User: Which surface does this nanobody cover on its target, a cytoplasmic protein from Enterococcaceae?

Target: MEKIYADAHKYSIYNKELLKNSGLCGCFYCGAIFNYERIQSWIDGEPDQTALCPSCGIDSVIPQGSQYTLSDEFLRKMNEVWFLN

Starting nanobody: QVQLQESGGGLVQAGGSLRLSCAASGRTFSIVIMGWYRQAPGKEREFVATISTLGIPDYADSVKGRFTISRDNAKNTVYLQMNSLKPEDTAVYYCAARSPSGKGSNLRGEGAYDYWGQGTQVTVSS

In silico complex, binder last:
């Protein structure tokens, strides 16, 4: 697995502050790209809450990272790595 | 902590129907996904169906069109309506639930799920 996909996945949990600071969010289960404000559901946890995707309800939401661009292609590759294989 | 209790299993003739239920109790507000797995004798446990909190389902190819998963969030219960049952559907059916954990998350894989019921037997006679 390429390092960038492993690193991005680490942001999919305990991510409320990361997502808020990013503004732009993406779901690697369904491929949706959306603003932080669309997130309606959170799972409580320590050290932070975890987002549920507003389109599919899965805990697979990541922020825009400095090392990657949230795009349809990036999210499809993340989906292949984490959900298809 | 979450506890899962299955019900609704039994013996049915091929072509018949059964409805399984799984009630969750405990810290149910932390559950992201619930679903069903099954294990036939001598085989590995296999994915059957899951459903998200938004009611979006996923099905194994072998059950598409015959099984329907549904979820009542107010009761923390999922249901599996099994129609057109075949002898190949004979198995112990297990309820499973996922909470966020940072684990690798192939959602069809057993490793995505933190909580499991004790199972309910479904037997389909020819």
């Amino acid at each position: 697995m390429e390092k960038i996909y492993a690193d991005a996945h680490k942001y999919s949990i305990y991510n409320k502050e990361l997502l808020k600071n990013s503004g732009l969010c993406g779901c690697f289960y369904c491929g949706a790209i959306f603003n932080y404000e669309r997130i309606q559901s959170w799972i409580d946890g320590e050290p932070d809450q975890t987002a549920l995707c507003p389109s599919c309800g899965i805990d697979s939401v990541i922020p825009q990272g400095s090392q990657y661009t949230l795009s349809d292609e990036f999210l499809r590759k993340m989906n292949e790595v984490w959900f298809l294989n | 902590q979450v506890q899962l209790q299955e019900s609704g299993g039994g013996l049915v003739q091929a072509g018949g129907s059964l409805r399984l239920s799984c009630a969750a109790s405990g810290r149910t507000f932390s559950i992201v996904i619930m679903g069903w797995y099954r294990q036939a004798p001598g085989k590995e446990r296999e994915f059957v169906a899951t459903i998200s909190t938004l009611g979006i389902p996923d099905y194994a190819d072998s059950v598409k069109g015959r099984f329907t998963i549904s979820r009542d969030n107010a009761k923390n219960t999922v249901y599996l309506q099994m129609n057109s049952l075949k002898p190949e559907d004979t198995a112990v059916y297990y309820c499973a639930a996922r909470s966020p954990s940072g684990k690798g998350s192939n959602l069809r894989g057993e490793g995505a799920y933190d909580y499991w019921g004790q199972g309910t037997q479904v037997t389909v006679s020819s």

Reply: Mostly loops, including target S55 through D59, along with helical W82 and F83. Numbering runs sequentially along each chain, not by an antibody scheme. All structures and binding effects here are computed rather than measured, and may be mistaken.

User: Determine whether binding rises after P100→S + S105→R. In the binder's CDR3, P100 rests against target I13, I43 and T50, while S105 grazes target W82 and F83.

Reply: No, it is predicted to fall sharply, so the starting design remains the current lead. The candidate has no reliable pose. Losing proline's rigid, nonpolar ring may be responsible, but the edits cannot be separated.

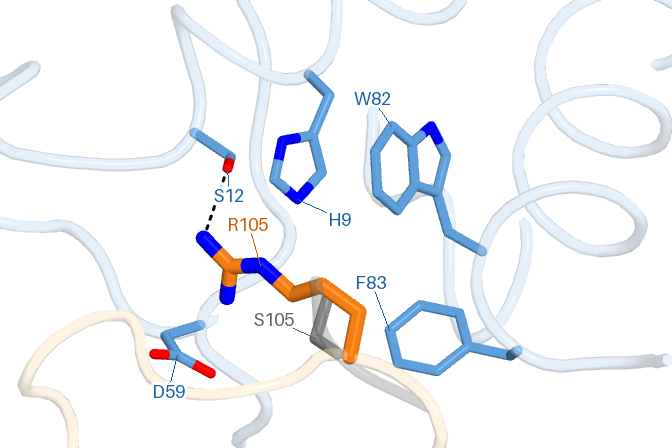
S105→R near target H9, S12, D59, W82 and F83, with the old side chain gray, the new one orange and target residues blue. In every panel, a dashed line is a polar contact in that particular model; some don't hold up in repeat predictions, and the text doesn't count them.

User: Does P100→S + R108→K weaken binding? The same proline goes, and CDR3's R108 has no lasting target contact.

Reply: Yes, predicted binding drops steeply, again without a dependable pose. Both candidates share P100→S, which suggests, without isolating it, that small, polar serine suits the target's isoleucines poorly.

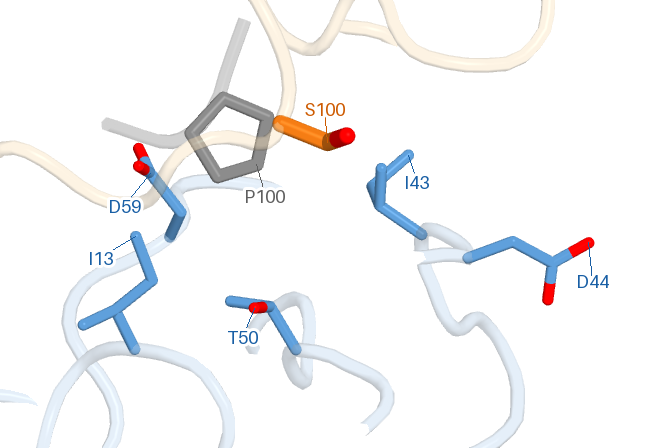
P100→S laid onto the earlier pose, near target I13, I43, T50 and D59.

User: With G104→Y + S105→E, is binding tightened or loosened? CDR3's G104 brushes target H9 and W82, and S105 brushes target W82 and F83.

Reply: Greatly loosened, by the look of the prediction, and no convincing placement emerges. The loop may need glycine's small size or flexibility, though the added negative charge could also matter.

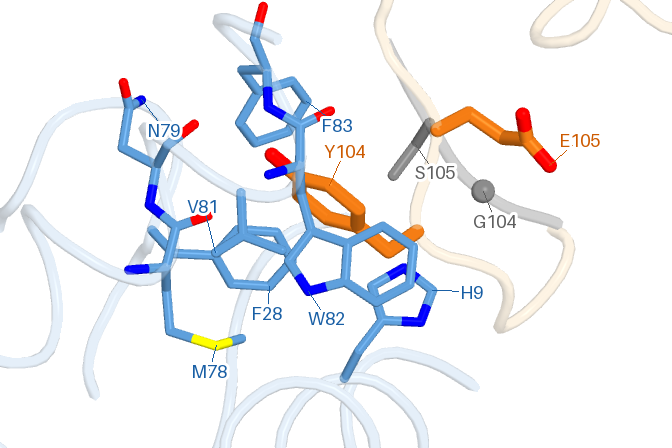
G104→Y + S105→E laid onto the earlier pose, near target H9, F28, W82 and F83.

User: What happens to binding with S105→T + N106→W? Beside the lightly touching S105, binder N106 forms a backbone-to-backbone hydrogen bond with target W82.

Reply: It is expected to go far down, and the pose is uncertain. Bulky tryptophan or branched threonine might distort the backbone that makes this bond.

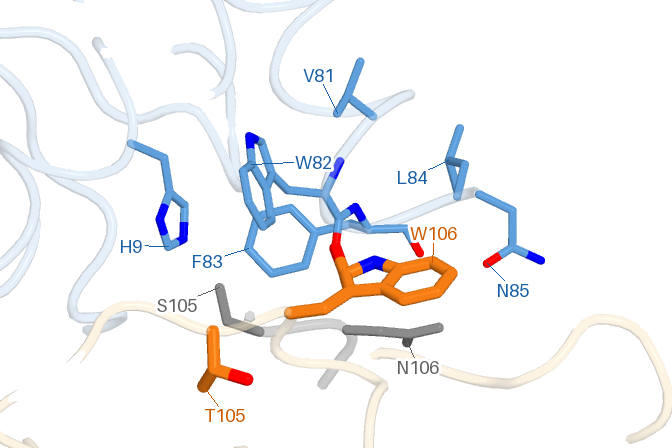
S105→T + N106→W near target H9, W82, F83 and N85.

User: Determine whether binding rises after F29→S. This CDR1 phenylalanine only skims target I43.

Reply: No, computed binding falls, and the starting design is still the current lead. Serine skims the same residue, so the contacts do not explain the decline.

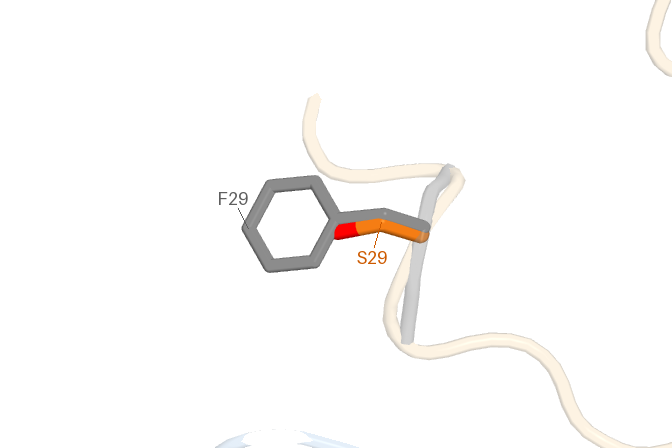
F29→S, with no target residue close enough to draw.

User: Does R98→H + S105→R weaken binding? CDR3's R98 forms a salt bridge with target D59, and S105 lies at the edge of target W82 and F83.

Reply: No, it strengthens predicted binding, and this candidate becomes the current lead. H98 hydrogen-bonds to target D59 and sits against it, R105 keeps the same faint contacts, and binder N106 gains packing with target N85. Compact histidine may fit beside the aspartate better than arginine, although either edit could supply the gain.

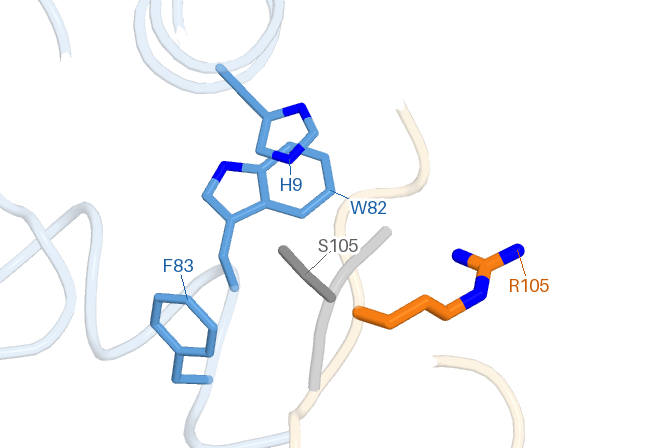
S105→R near target H9, W82 and F83.

User: With K103→R + R108→K, is binding tightened or loosened? In CDR3, K103 just reaches target H9, while R108 has no steady partner.

Reply: Much loosened, according to the prediction, so neither edit is kept. Both preserve charge, and without a trustworthy pose the cause is unclear.

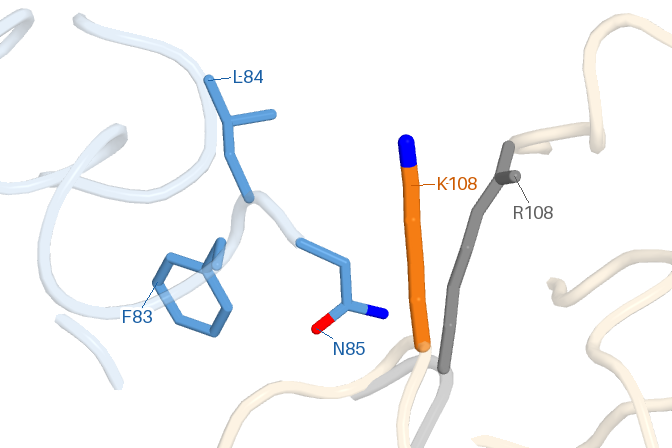
R108→K near target F83, L84 and N85.

User: What happens to binding with P57→A + H98→R? CDR2's P57 makes no stable target contact, and binder H98 hydrogen-bonds to target D59.

Reply: Modelled binding goes down. The salt bridge returns, but binder V32 loses its packing with target I43, as does binder P100 with target D59. Longer arginine may displace its neighbours, or removing proline may relax CDR2. The current lead keeps H98.

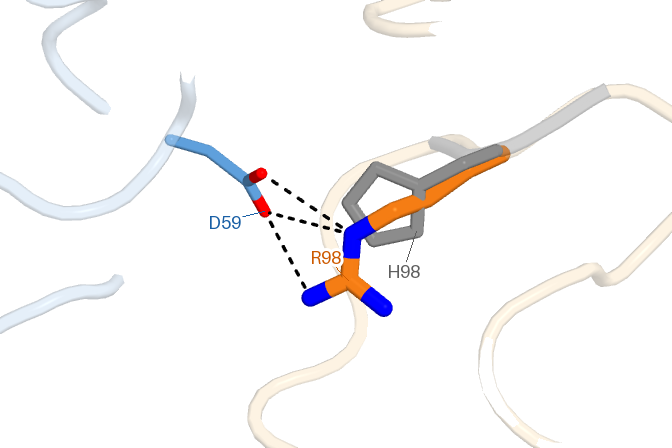
H98→R beside target D59.

User: Determine whether binding rises after S101→Y + R105→G. In CDR3, S101 lightly touches target I13, and R105 grazes target W82 and F83.

Reply: No, it is predicted to fall a long way, with no settled pose. Tyrosine could crowd the interface, or glycine could leave the loop too mobile.

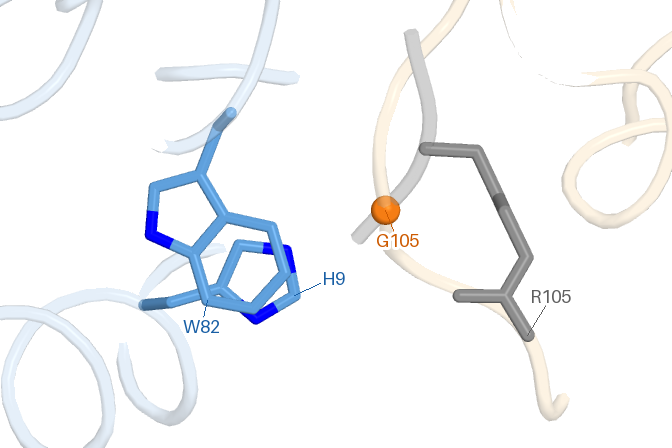
R105→G near target H9 and W82.

User: Does S101→D + N106→S weaken binding? Binder S101 skims target I13. Binder N106 hydrogen-bonds to the backbones of target W82 and N85, and leans on target F83 and N85.

Reply: Yes, severely in the prediction, so the current lead stands. The candidate cannot be placed reliably. Serine may be too short to replace asparagine's contacts, and aspartate may be unwelcome beside a nonpolar isoleucine.

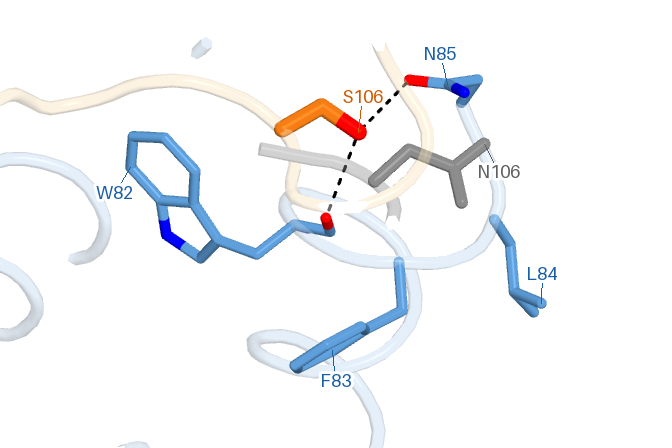
N106→S near target W82, F83, L84 and N85.

User: With F29→S + K103→R, is binding tightened or loosened? These binder residues have only glancing contacts, with target I43 and H9 respectively.

Reply: Tightened, by the look of the model, and both edits enter the current lead. The contacts stay marginal and offer no explanation. F29→S alone hurts the starting design, and K103→R fares badly alongside R108→K, so their effects may depend on the surrounding sequence.

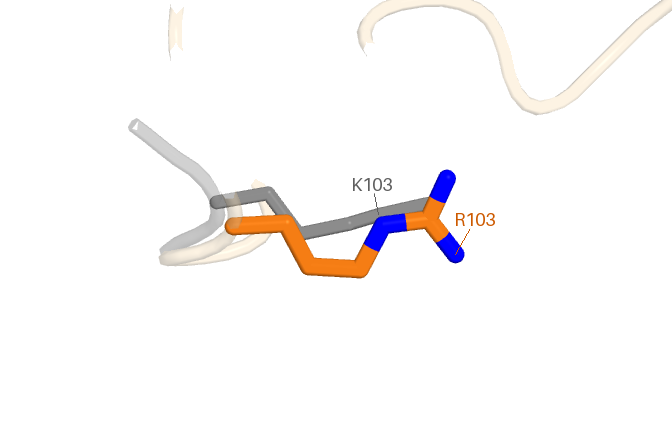
K103→R, with no target residue close enough to draw.

User: What happens to binding in the I56→L candidate? CDR2's I56 lies against target C56.

Reply: It is predicted to go up, making this the current lead. L56 meets the same cysteine. Leucine is similarly nonpolar but branches farther from the backbone, which may let it settle more comfortably on this target loop.

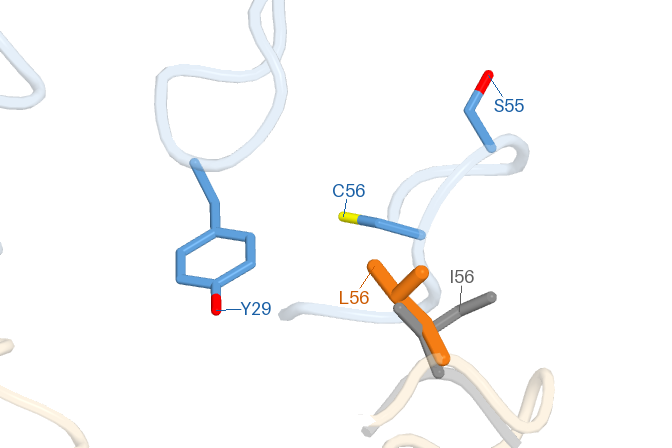
I56→L near target Y29, S55 and C56.

User: Determine whether binding rises after L54→I. CDR2's L54 covers target S55, C56 and G57.

Reply: No, computed binding falls, and L54 stays. Isoleucine retains target C56 and G57 but loses S55. Branching nearer the backbone probably keeps it from spanning the whole stretch.

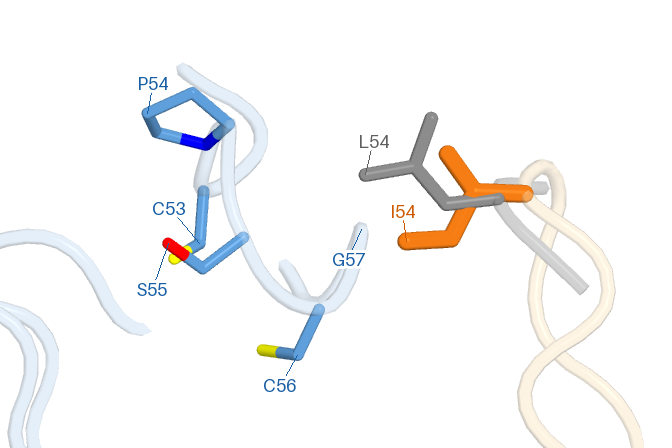
L54→I near target P54, S55, C56 and G57.

User: Does G104→R weaken binding? In the current lead, this CDR3 glycine only brushes target W82.

Reply: Yes, predicted binding is far weaker, and the edit is dropped. Arginine lies against target W82 and hydrogen-bonds to the backbone of target V81, but binder V32 loses its packing with target I58. A large side chain here may shift the binder, trading central nonpolar packing for contacts at the rim.

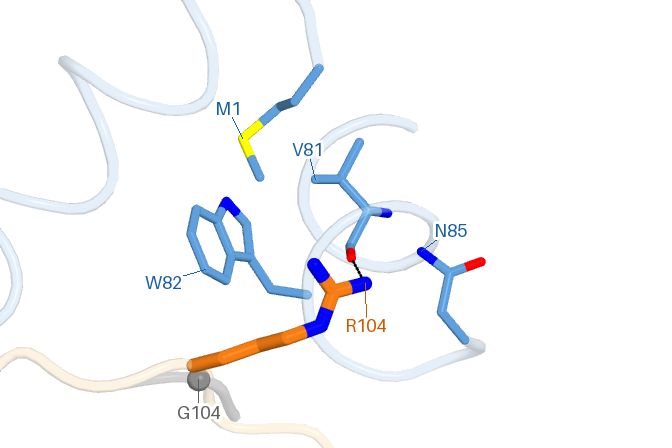
G104→R near target M1, V81, W82 and N85.

User: With V32→I, is binding tightened or loosened? CDR1's V32 nestles among target I43, L52, I58 and D59.

Reply: Loosened considerably, the prediction suggests, so V32 stays. Isoleucine keeps the other partners but loses target I58. The site seems too closely fitted for an extra carbon.

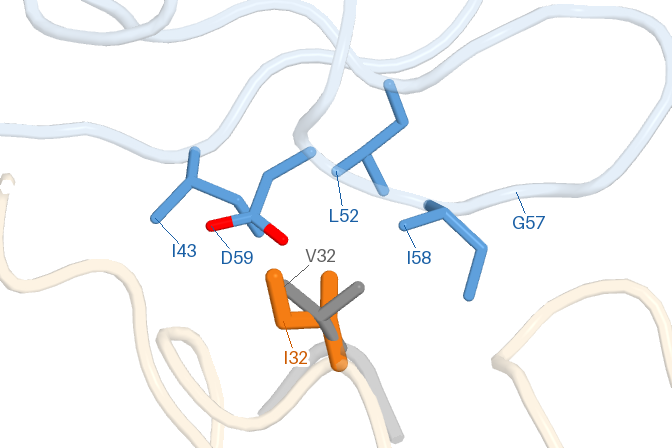
V32→I near target I43, L52, I58 and D59.

User: What happens to binding with I33→N + P100→Y? CDR1's I33 presses on target I58, and binder P100 on target I13, I43, T50 and D59.

Reply: It is expected to go far down, with no credible pose. Asparagine puts a polar group at a nonpolar contact, while tyrosine replaces a compact ring with a much larger one. Either could disrupt the fit.

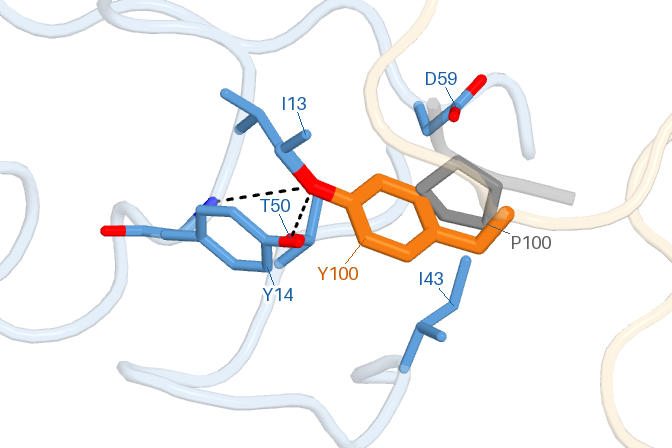
P100→Y near target I13, Y14, I43, T50 and D59.

User: Which design comes out best overall?

Reply: The one carrying F29→S + I56→L + R98→H + K103→R + S105→R. Its predicted binding is far better than the start's, and its interface is modelled with confidence.

Final nanobody: QVQLQESGGGLVQAGGSLRLSCAASGRTSSIVIMGWYRQAPGKEREFVATISTLGLPDYADSVKGRFTISRDNAKNTVYLQMNSLKPEDTAVYYCAAHSPSGRGRNLRGEGAYDYWGQGTQVTVSS

In this complex, the backbone of binder R103 hydrogen-bonds to target H9. Binder R105 forms a salt bridge with target D59, hydrogen-bonds to target H9, S12 and the D59 backbone, and rests against target D59, W82 and F83. Neither arginine shows these bonds when it enters the current lead, so they may not explain those earlier gains.

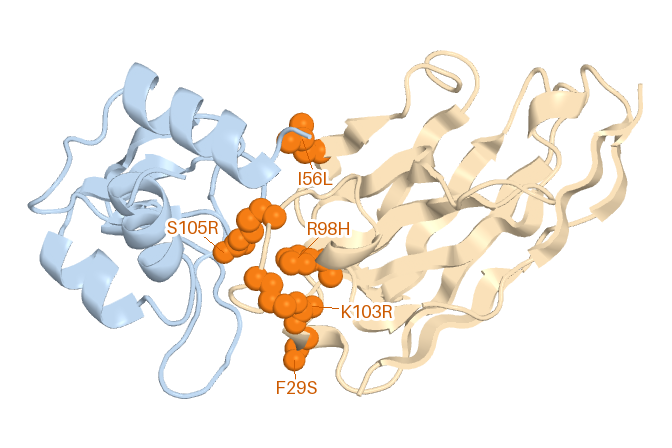
The whole final complex, with the target pale blue, the binder pale orange and side chains that differ from the start as orange spheres.

User: What does this target want from a binder?

Reply: The predictions favor closely fitted nonpolar side chains around target I58, supplied by binder V32, I33 and L107. Around target C56, they favor leucines at binder positions 54 and 56, with binder S52 hydrogen-bonding to the target backbone. Compact binder P100 covers target I13, I43 and T50.

On the polar side, they favor binder H98 and R105 together at target D59, and binder N106 holding the backbone of target W82. Support for these and for P100 comes from contacts and paired edits, while S52 and L107 are never varied.

The clearest things to avoid are isoleucine at binder 32 or 54 and arginine in place of binder G104, each of which lowers predicted binding alone. Replacing binder P100, N106 or R108 also looks risky. Overall, the predictions favor preserving the packing on target I58 over adding contacts at its expense.